The target is a cupin domain-containing protein from Dadabacteria bacterium.

Target sequence: MHVKKIDDIESEVLESANGVSRQMLIGPDEGPNFSMRKLVIEPGGGIPAHTSGAEHEQYVLGGTARVGIGDQVYEVAKGDIVFIPAGELHWYEAYGEEPFELLSVLPNRDNEMVFAK

Starting nanobody, numbered sequentially along the chain: EVQLVESGGGLVEAGGSLRLSCVASGLTVEDYAMAWFRQVPGQEREFVSHISRIGDAGYYADSVKGRFTISRDNAKNAMYLQMNELKPDDTAVYYCAAQRFRDLAINNPDAYAFWGQGTQVTVSS

In silico complex, binder last:
């Protein structure tokens, strides 16, 4: 399948995070090198601090969040571009009244999330 | 001309409270993310707290989280820092700042283009 509509893709809850859902837009079964996913974080929700062996290339589709990358903290909003280096500790906290929506592309290799204790 | 003027500093005993104010002229506080930093002589400025422009969401350094509360009053063109359970380690000059560079980290002083002159907070044991 070469063209898909995002409304036809099931959303799944990420149990390891607060108020976070994910759509796997292009998975490893379709794209052997990279996955594309959409994340939605409800206002006040977030993804706890974690690392991954894979770099993340991300585009903010909507909403606002604080993003921790190493010891630096950034505010991001629609149209912003976020790069997470491989191995870098990072976290997200959505704020404001609208859900934070993030398009994320990452390699299929070594992309396991490892949460900080 | 942009001016940020801090007030509300002073001498207080450990465990006490102070409320700092930052009143702006030449800029509209509602249009900016704002922050408090503090500095001890001979040390670099330390991030204390940040308030987002959208949603008035506060973010705090670990050393003050749970004790300090940042807020703003757009009608008074002012930002505040309520400081409770003060400790001697909180002794510093406190500066308010308005963020200009959104591509820099909120806890990095370089993200801020407008600074106040500071107000001294001294916490005695």
């Amino acid at each position: 399948m070469h063209v898909k509509k995002i409304d036809d893709i099931e959303s799944e809850v990420l149990e390891s995070a607060n108020g976070v859902s994910r759509q796997m837009l292009i998975g490893p079964d379709e794209g052997p090198n990279f996955s594309m996913r959409k994340l939605v974080i409800e206002p006040g929700g977030g993804i706890p601090a974690h690392t991954s062996g894979a770099e993340h290339e991300q585009y903010v589709l909507g909403g606002t969040a604080r993003v921790g990358i190493g010891d630096q903290v950034y505010e991001v909003a629609k149209g912003d571009i976020v790069f997470i280096p491989a191995g870098e500790l990072h976290w997200y906290e959505a704020y404001g009244e609208e859900p934070f929506e993030l398009l994320s592309v990452l390699p299929n290799r070594d992309n396991e999330m490892v949460f900080a204790k | 001309e942009v001016q940020l003027v801090e007030s509300g500093g002073g001498l207080v005993e450990a465990g006490g409270s102070l409320r700092l104010s930052c009143v702006a002229s030449g800029l509209t506080v509602e249009d900016y993310a704002m922050a408090w930093f503090r500095q001890v002589p001979g040390q670099e400025r330390e991030f204390v707290s940040h308030i987002s422009r959208i949603g008035d969401a506060g973010y705090y350094a670990d050393s003050v989280k749970g004790r300090f509360t940042i807020s703003r009053d757009n009608a008074k063109n002012a930002m505040y820092l309520q400081m409770n359970e003060l400790k001697p380690d909180d002794t510093a000059v406190y500066y308010c700042a308005a963020q200009r560079f959104r591509d820099l980290a909120i806890n990095n002083p370089d993200a801020y283009a407008f600074w106040g002159q500071g107000t001294q907070v001294t916490v005695s044991s």

Every structure and every effect on binding described here is a computed prediction, not a measurement.

The first trial changes the binder's tyrosine 59 to glutamate and arginine 102 to isoleucine, and is predicted to be strongly deleterious. In the starting design, Tyr59 in CDR2 rests against target Arg66, Val73 and Trp91, while Arg102 in CDR3 forms a salt bridge with target Asp80. The variant has no reliable pose, so the loss of the ring, the positive charge or both could be responsible.

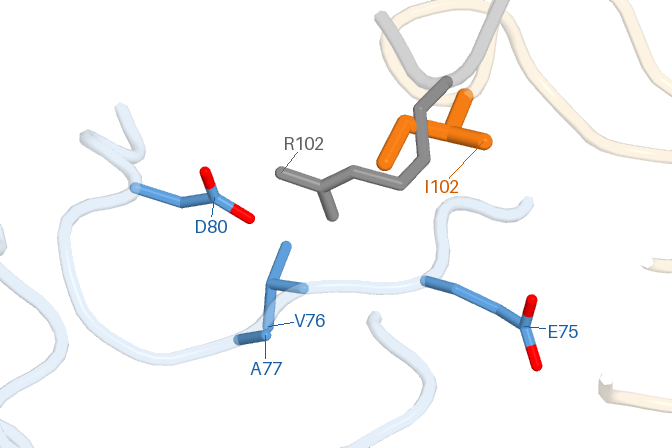
Arginine 102 to isoleucine, overlaid on the earlier pose, with the old side chain gray, the new one orange, and target Glu75, Val76, Ala77 and Asp80 blue. Here and below, any dashes link polar atoms that lie close in one sampled model; the text follows the consensus of the predictions, so the two can differ.

Trial 2 changes tyrosine 59 to phenylalanine and isoleucine 106 to valine, giving a much poorer predicted binder than the start. Phe59 keeps the ring's partners, and Val106 in CDR3 keeps both the packing and the backbone hydrogen bond with target Val73. Only a hydroxyl and a methylene are removed, and the contacts do not explain the cost.

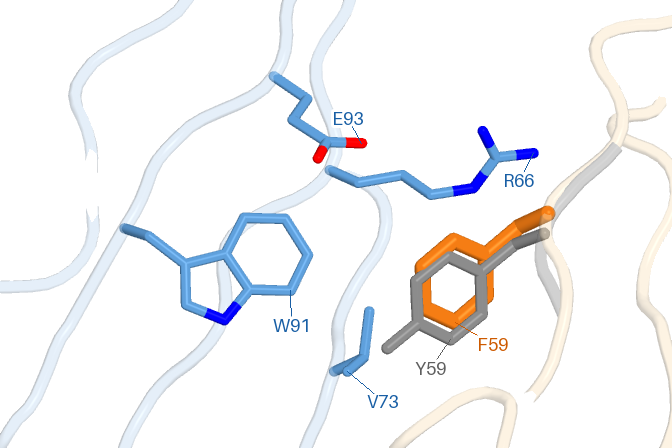
Tyrosine 59 to phenylalanine, beside target Arg66, Val73, Trp91 and Glu93.

In trial 3, glutamine 99 to asparagine and asparagine 107 to aspartate, both in CDR3, are computed to be highly unfavorable. Gln99 only grazes target Glu75, but Asn107 hydrogen bonds to the backbone of target Asp71 and Val73. Aspartate lacks the amide's hydrogen bond donor, a plausible cause, although the variant cannot be placed with confidence.

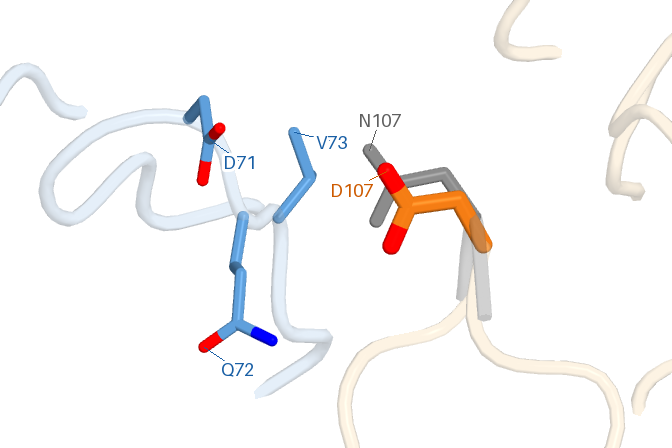
Asparagine 107 to aspartate, with target Asp71, Gln72 and Val73.

Trial 4 combines alanine 57 to serine with alanine 113 to glycine, and is predicted to be beneficial. Ser57 in CDR2 keeps alanine's contact with target Tyr95 and adds a hydrogen bond to target Arg66. Position 113 in CDR3 has no lasting target contact either way. The new hydroxyl offers an explanation, but the edits are not tested separately. Both carry forward into the best design so far.

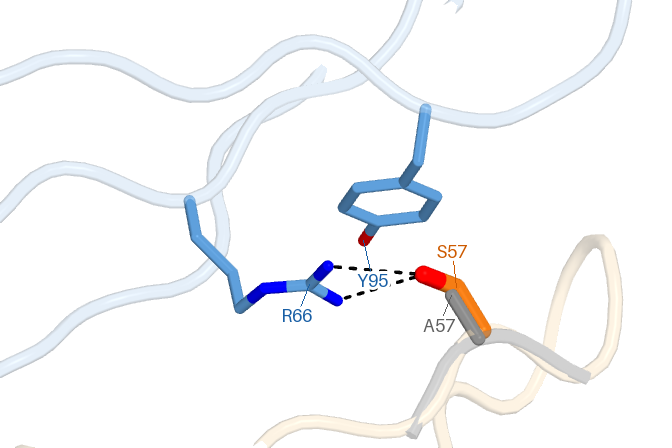
Alanine 57 to serine, near target Arg66 and Tyr95.

Trial 5, alanine 33 to tyrosine with isoleucine 106 to tryptophan, scores far below the best design so far. Ala33 in CDR1 just reaches target Glu75, and Ile106 lies against target Val73. Either large ring might crowd the interface, but the new pose is too uncertain to tell.

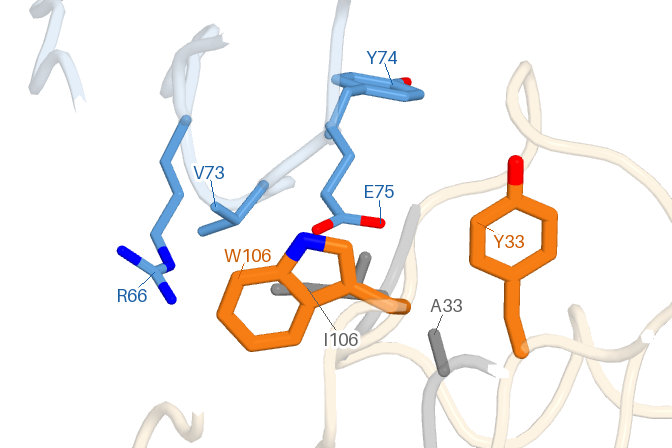
Isoleucine 106 to tryptophan and alanine 33 to tyrosine, with target Arg66, Val73, Tyr74 and Glu75.

Glycine 58 to tryptophan and alanine 105 to leucine, in trial 6, are computed to be unfavorable. Position 58 still only brushes target Arg66, and Leu105, like alanine, meets target Gln72 and Tyr74. Elsewhere, binder His50 and Ser52 lose their packing against target Glu75 and Tyr95, respectively. Binder Ser57 and Leu104 now hydrogen bond to that glutamate, and binder Asp56 meets that tyrosine. The added bulk seems to rearrange the interface without improving it.

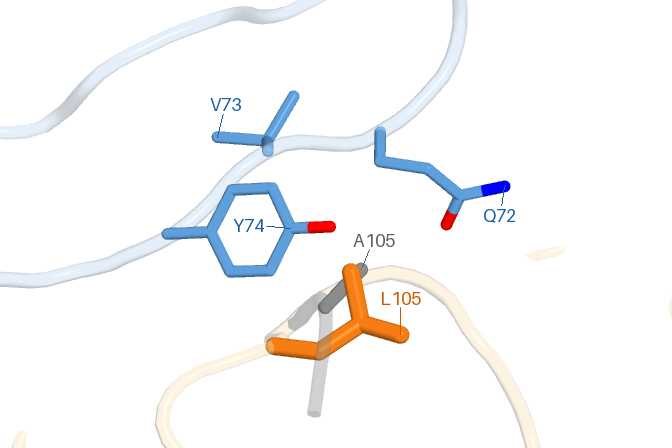
Alanine 105 to leucine, beside target Gln72, Val73 and Tyr74.

Trial 7 changes only arginine 102 to tyrosine and is predicted to be deleterious. The salt bridge to target Asp80 gives way to a glancing contact with target Glu75, suggesting that a neutral ring cannot stand in for the positive charge.

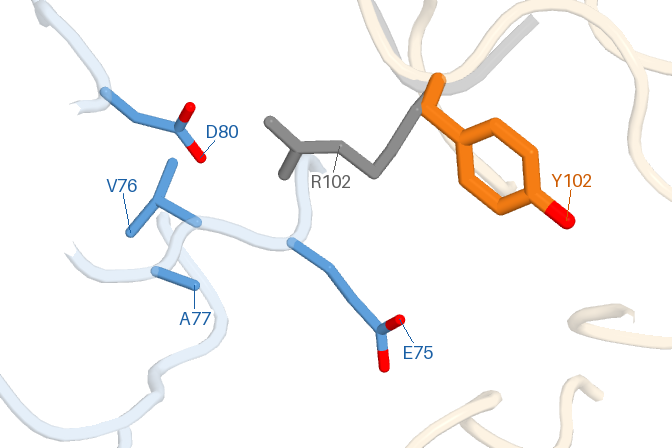
Arginine 102 to tyrosine, with target Glu75, Val76, Ala77 and Asp80.

Trial 8 pairs serine 57 to isoleucine with isoleucine 106 to valine, yielding a much poorer predicted binder. Ile57 lies against target Arg66 and Tyr95, and backbone hydrogen bonds from binder positions 57 and 58 to that arginine replace serine's bond. Val106 keeps its contacts, but binder Asn107 loses its packing against target Val73. Valine 106 also appears in trial 2, which casts suspicion on it without isolating it.

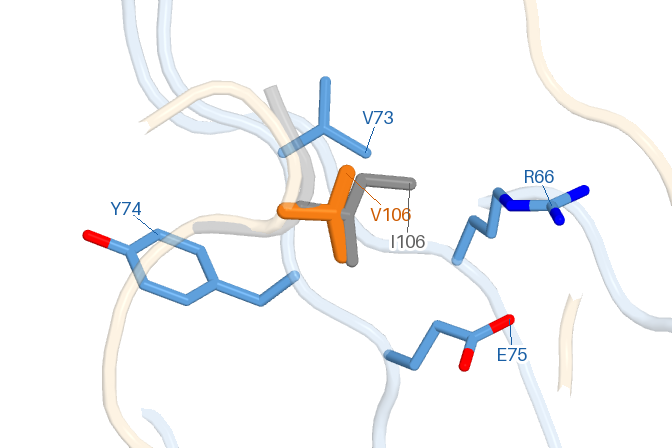
Isoleucine 106 to valine, near target Arg66, Val73, Tyr74 and Glu75.

In trial 9, serine 57 to proline scores below the best design so far. Proline still touches target Tyr95 and hydrogen bonds to target Arg66 through its backbone. That bond apparently does not make up for the missing hydroxyl, though proline's rigidity may also matter.

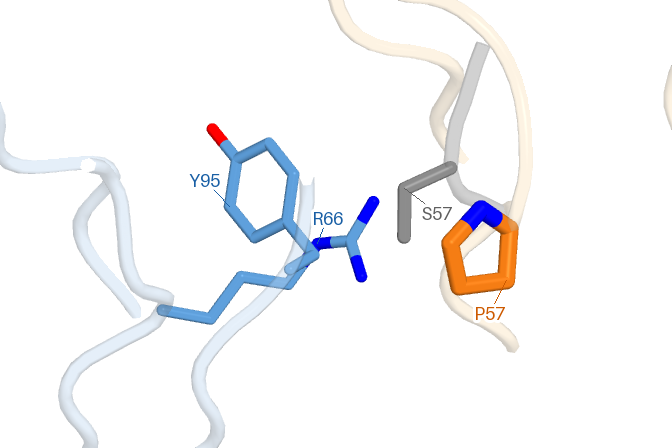
Serine 57 to proline, with target Arg66 and Tyr95.

Trial 10 changes leucine 104 to glycine and asparagine 108 to threonine, and is computed to be favorable. Leu104 only skims target Tyr74, and Gly104 skims both it and target Val73. Thr108 gains a light contact with target Gln72, against which binder Asn107 now also packs. Together the edits may let CDR3 settle closer to this target strand, and both are kept.

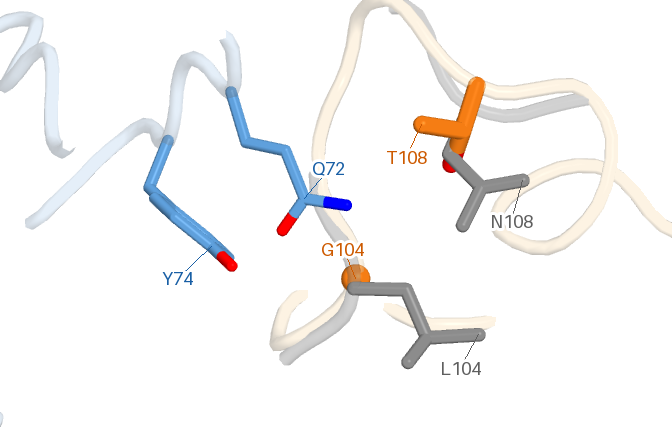
Leucine 104 to glycine and asparagine 108 to threonine, beside target Gln72 and Tyr74.

Trial 11 takes serine 57 to tryptophan and glycine 104 back to leucine, a pair predicted to be strongly deleterious. Trp57 spreads across target Gly44, Tyr95 and Gly96 and bonds to target Arg66 through its backbone, while Leu104 again skims target Tyr74. Binder His50 and Ile106 gain contacts too. Giving up the serine, the glycine or both may outweigh these additions.

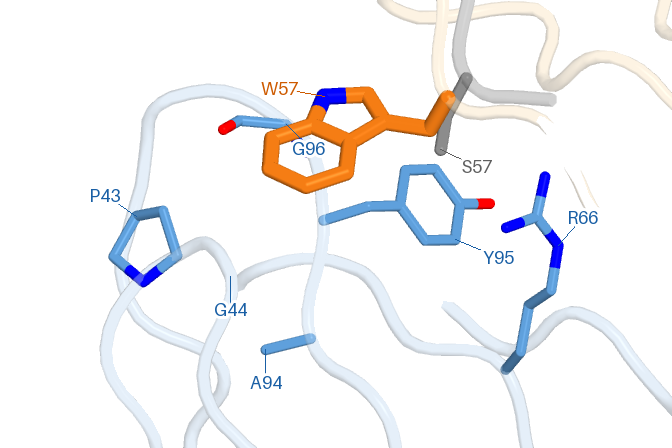
Serine 57 to tryptophan, among target Gly44, Arg66, Tyr95 and Gly96.

Aspartate 103 to leucine, in trial 12, gives a better predicted binder. This CDR3 position lightly touches target Tyr74 before and after, and leucine also grazes target Asp80. With so little new contact, the gain may come from removing a negative charge near an acidic target residue. Leu103 joins the best design so far.

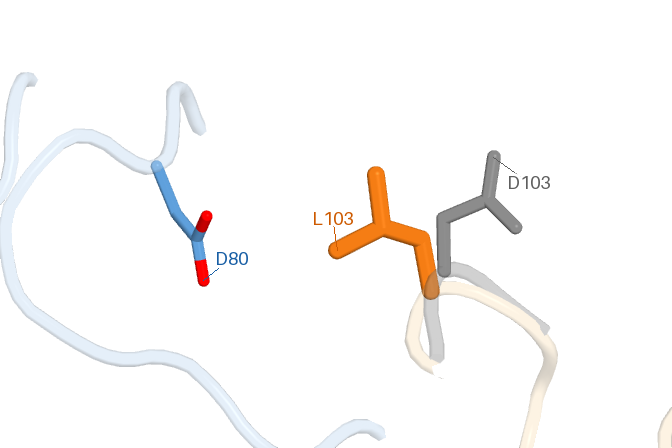
Aspartate 103 to leucine, near target Asp80.

Trial 13, tyrosine 59 to serine with arginine 102 to aspartate, is computed to be highly unfavorable. Ser59 reaches target Arg66 but no longer target Val73 or Trp91, and Asp102 trades the salt bridge for a faint contact with target Glu75. Both losses plausibly contribute, and new contacts from binder His50 and Ile106 to that glutamate do not compensate.

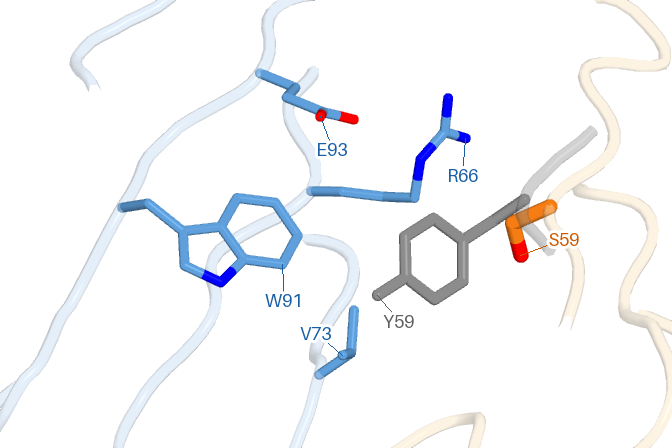
Tyrosine 59 to serine, with target Arg66, Val73, Trp91 and Glu93.

Trial 14 applies arginine 102 to tyrosine to the best design so far, and scores far below it. The salt bridge to target Asp80 again disappears, leaving tyrosine barely in reach of target Glu75, which binder Ile106 now also meets. The penalty is larger than in trial 7, so an edit's cost appears to depend on the surrounding loop.

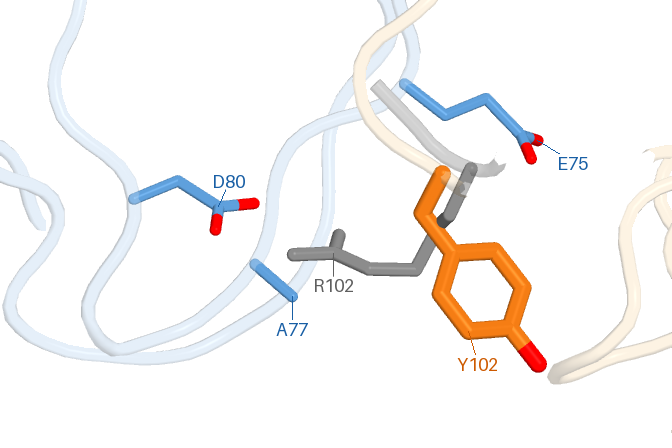
Arginine 102 to tyrosine, beside target Glu75, Ala77 and Asp80.

In trial 15, asparagine 107 to phenylalanine is predicted to be strongly deleterious. The ring touches target Val73 but cannot make the amide's hydrogen bonds to the target backbone, the likely cause. Binder Tyr59 also loses target Trp91 and binder Thr108 loses target Gln72, although binder Ile54 picks up target Thr64.

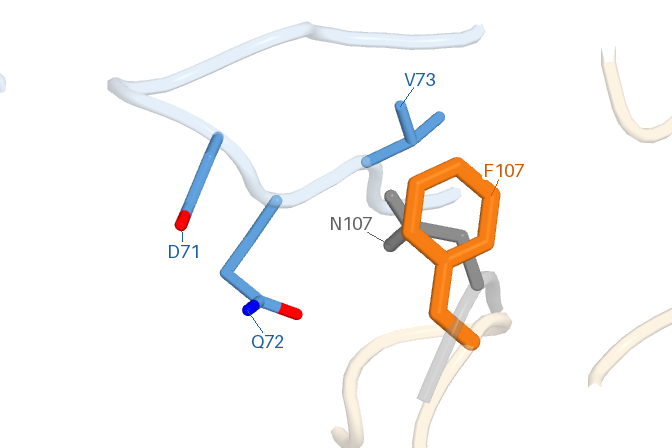
Asparagine 107 to phenylalanine, with target Asp71, Gln72 and Val73.

Trial 16 combines leucine 103 to phenylalanine with asparagine 107 to arginine, and is a much poorer predicted binder. Phe103 sits more firmly against target Asp80. Arg107 keeps the hydrogen bond to target Asp71 but loses the one to target Val73, and binder Tyr59 and Thr108 shed the same contacts as in trial 15. Arginine may be too long to reproduce asparagine's geometry, though Phe103 could share the blame.

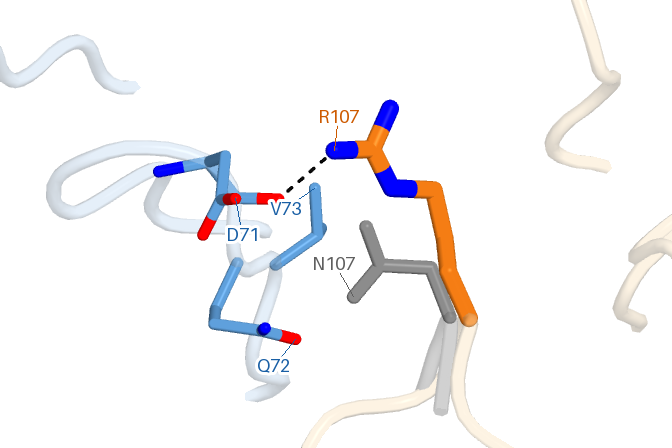
Asparagine 107 to arginine, near target Asp71, Gln72 and Val73.

Trial 17 changes alanine 33 to aspartate, which is computed to be highly unfavorable. Where alanine only grazes target Glu75, aspartate brings like charges close together. Repulsion probably outweighs the gains elsewhere, including a hydrogen bond from binder Ser52 to that glutamate. Binder Thr108 also slips off target Gln72.

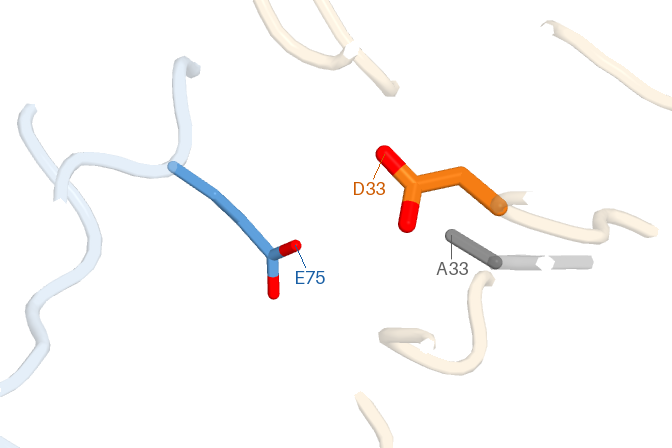
Alanine 33 to aspartate, beside target Glu75.

The best design overall comes from trial 12, has a confidently modelled interface, and is a far better predicted binder than the start. It carries alanine 57 to serine, aspartate 103 to leucine, leucine 104 to glycine, asparagine 108 to threonine and alanine 113 to glycine.

Final sequence: EVQLVESGGGLVEAGGSLRLSCVASGLTVEDYAMAWFRQVPGQEREFVSHISRIGDSGYYADSVKGRFTISRDNAKNAMYLQMNELKPDDTAVYYCAAQRFRLGAINTPDAYGFWGQGTQVTVSS

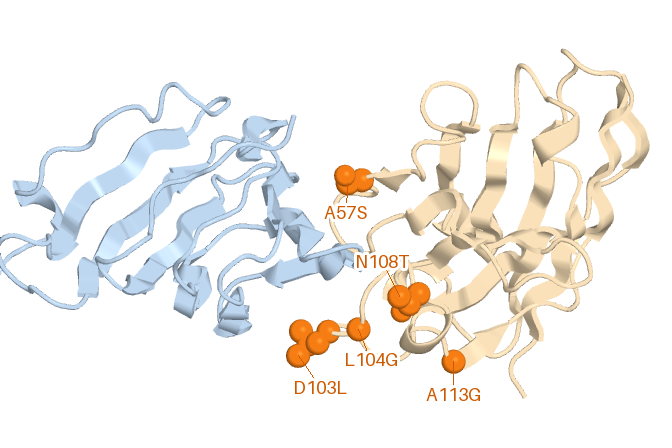
The final complex, with the target pale blue, the binder pale orange and the side chains that differ from the start as orange spheres.

Against this target, the predictions favor a CDR3 that lies along target residues Asp71 to Tyr74. Binder Ile106 pairs backbone to backbone with target Val73, the short amide of binder Asn107 bonds to the target backbone, and binder Arg102 supplies a positive charge for target Asp80. Around these, the favored binder has leucine rather than aspartate at 103, a small alanine at 105, and glycine at 104 together with threonine at 108. In CDR2, it has a small hydroxyl side chain at 57 for target Arg66, and tyrosine at 59 to cover target Arg66, Val73 and Trp91.

The predictions disfavor acidic side chains near target Glu75 or Asp80, and any tested replacement of binder Arg102 or Asn107. Added bulk at binder positions 33, 57, 58, 105 and 106, and trimming at 59 or 106, also fare poorly, though only paired edits test these. Matched charges and well-placed hydrogen bonds appear to count for more here than extra contact.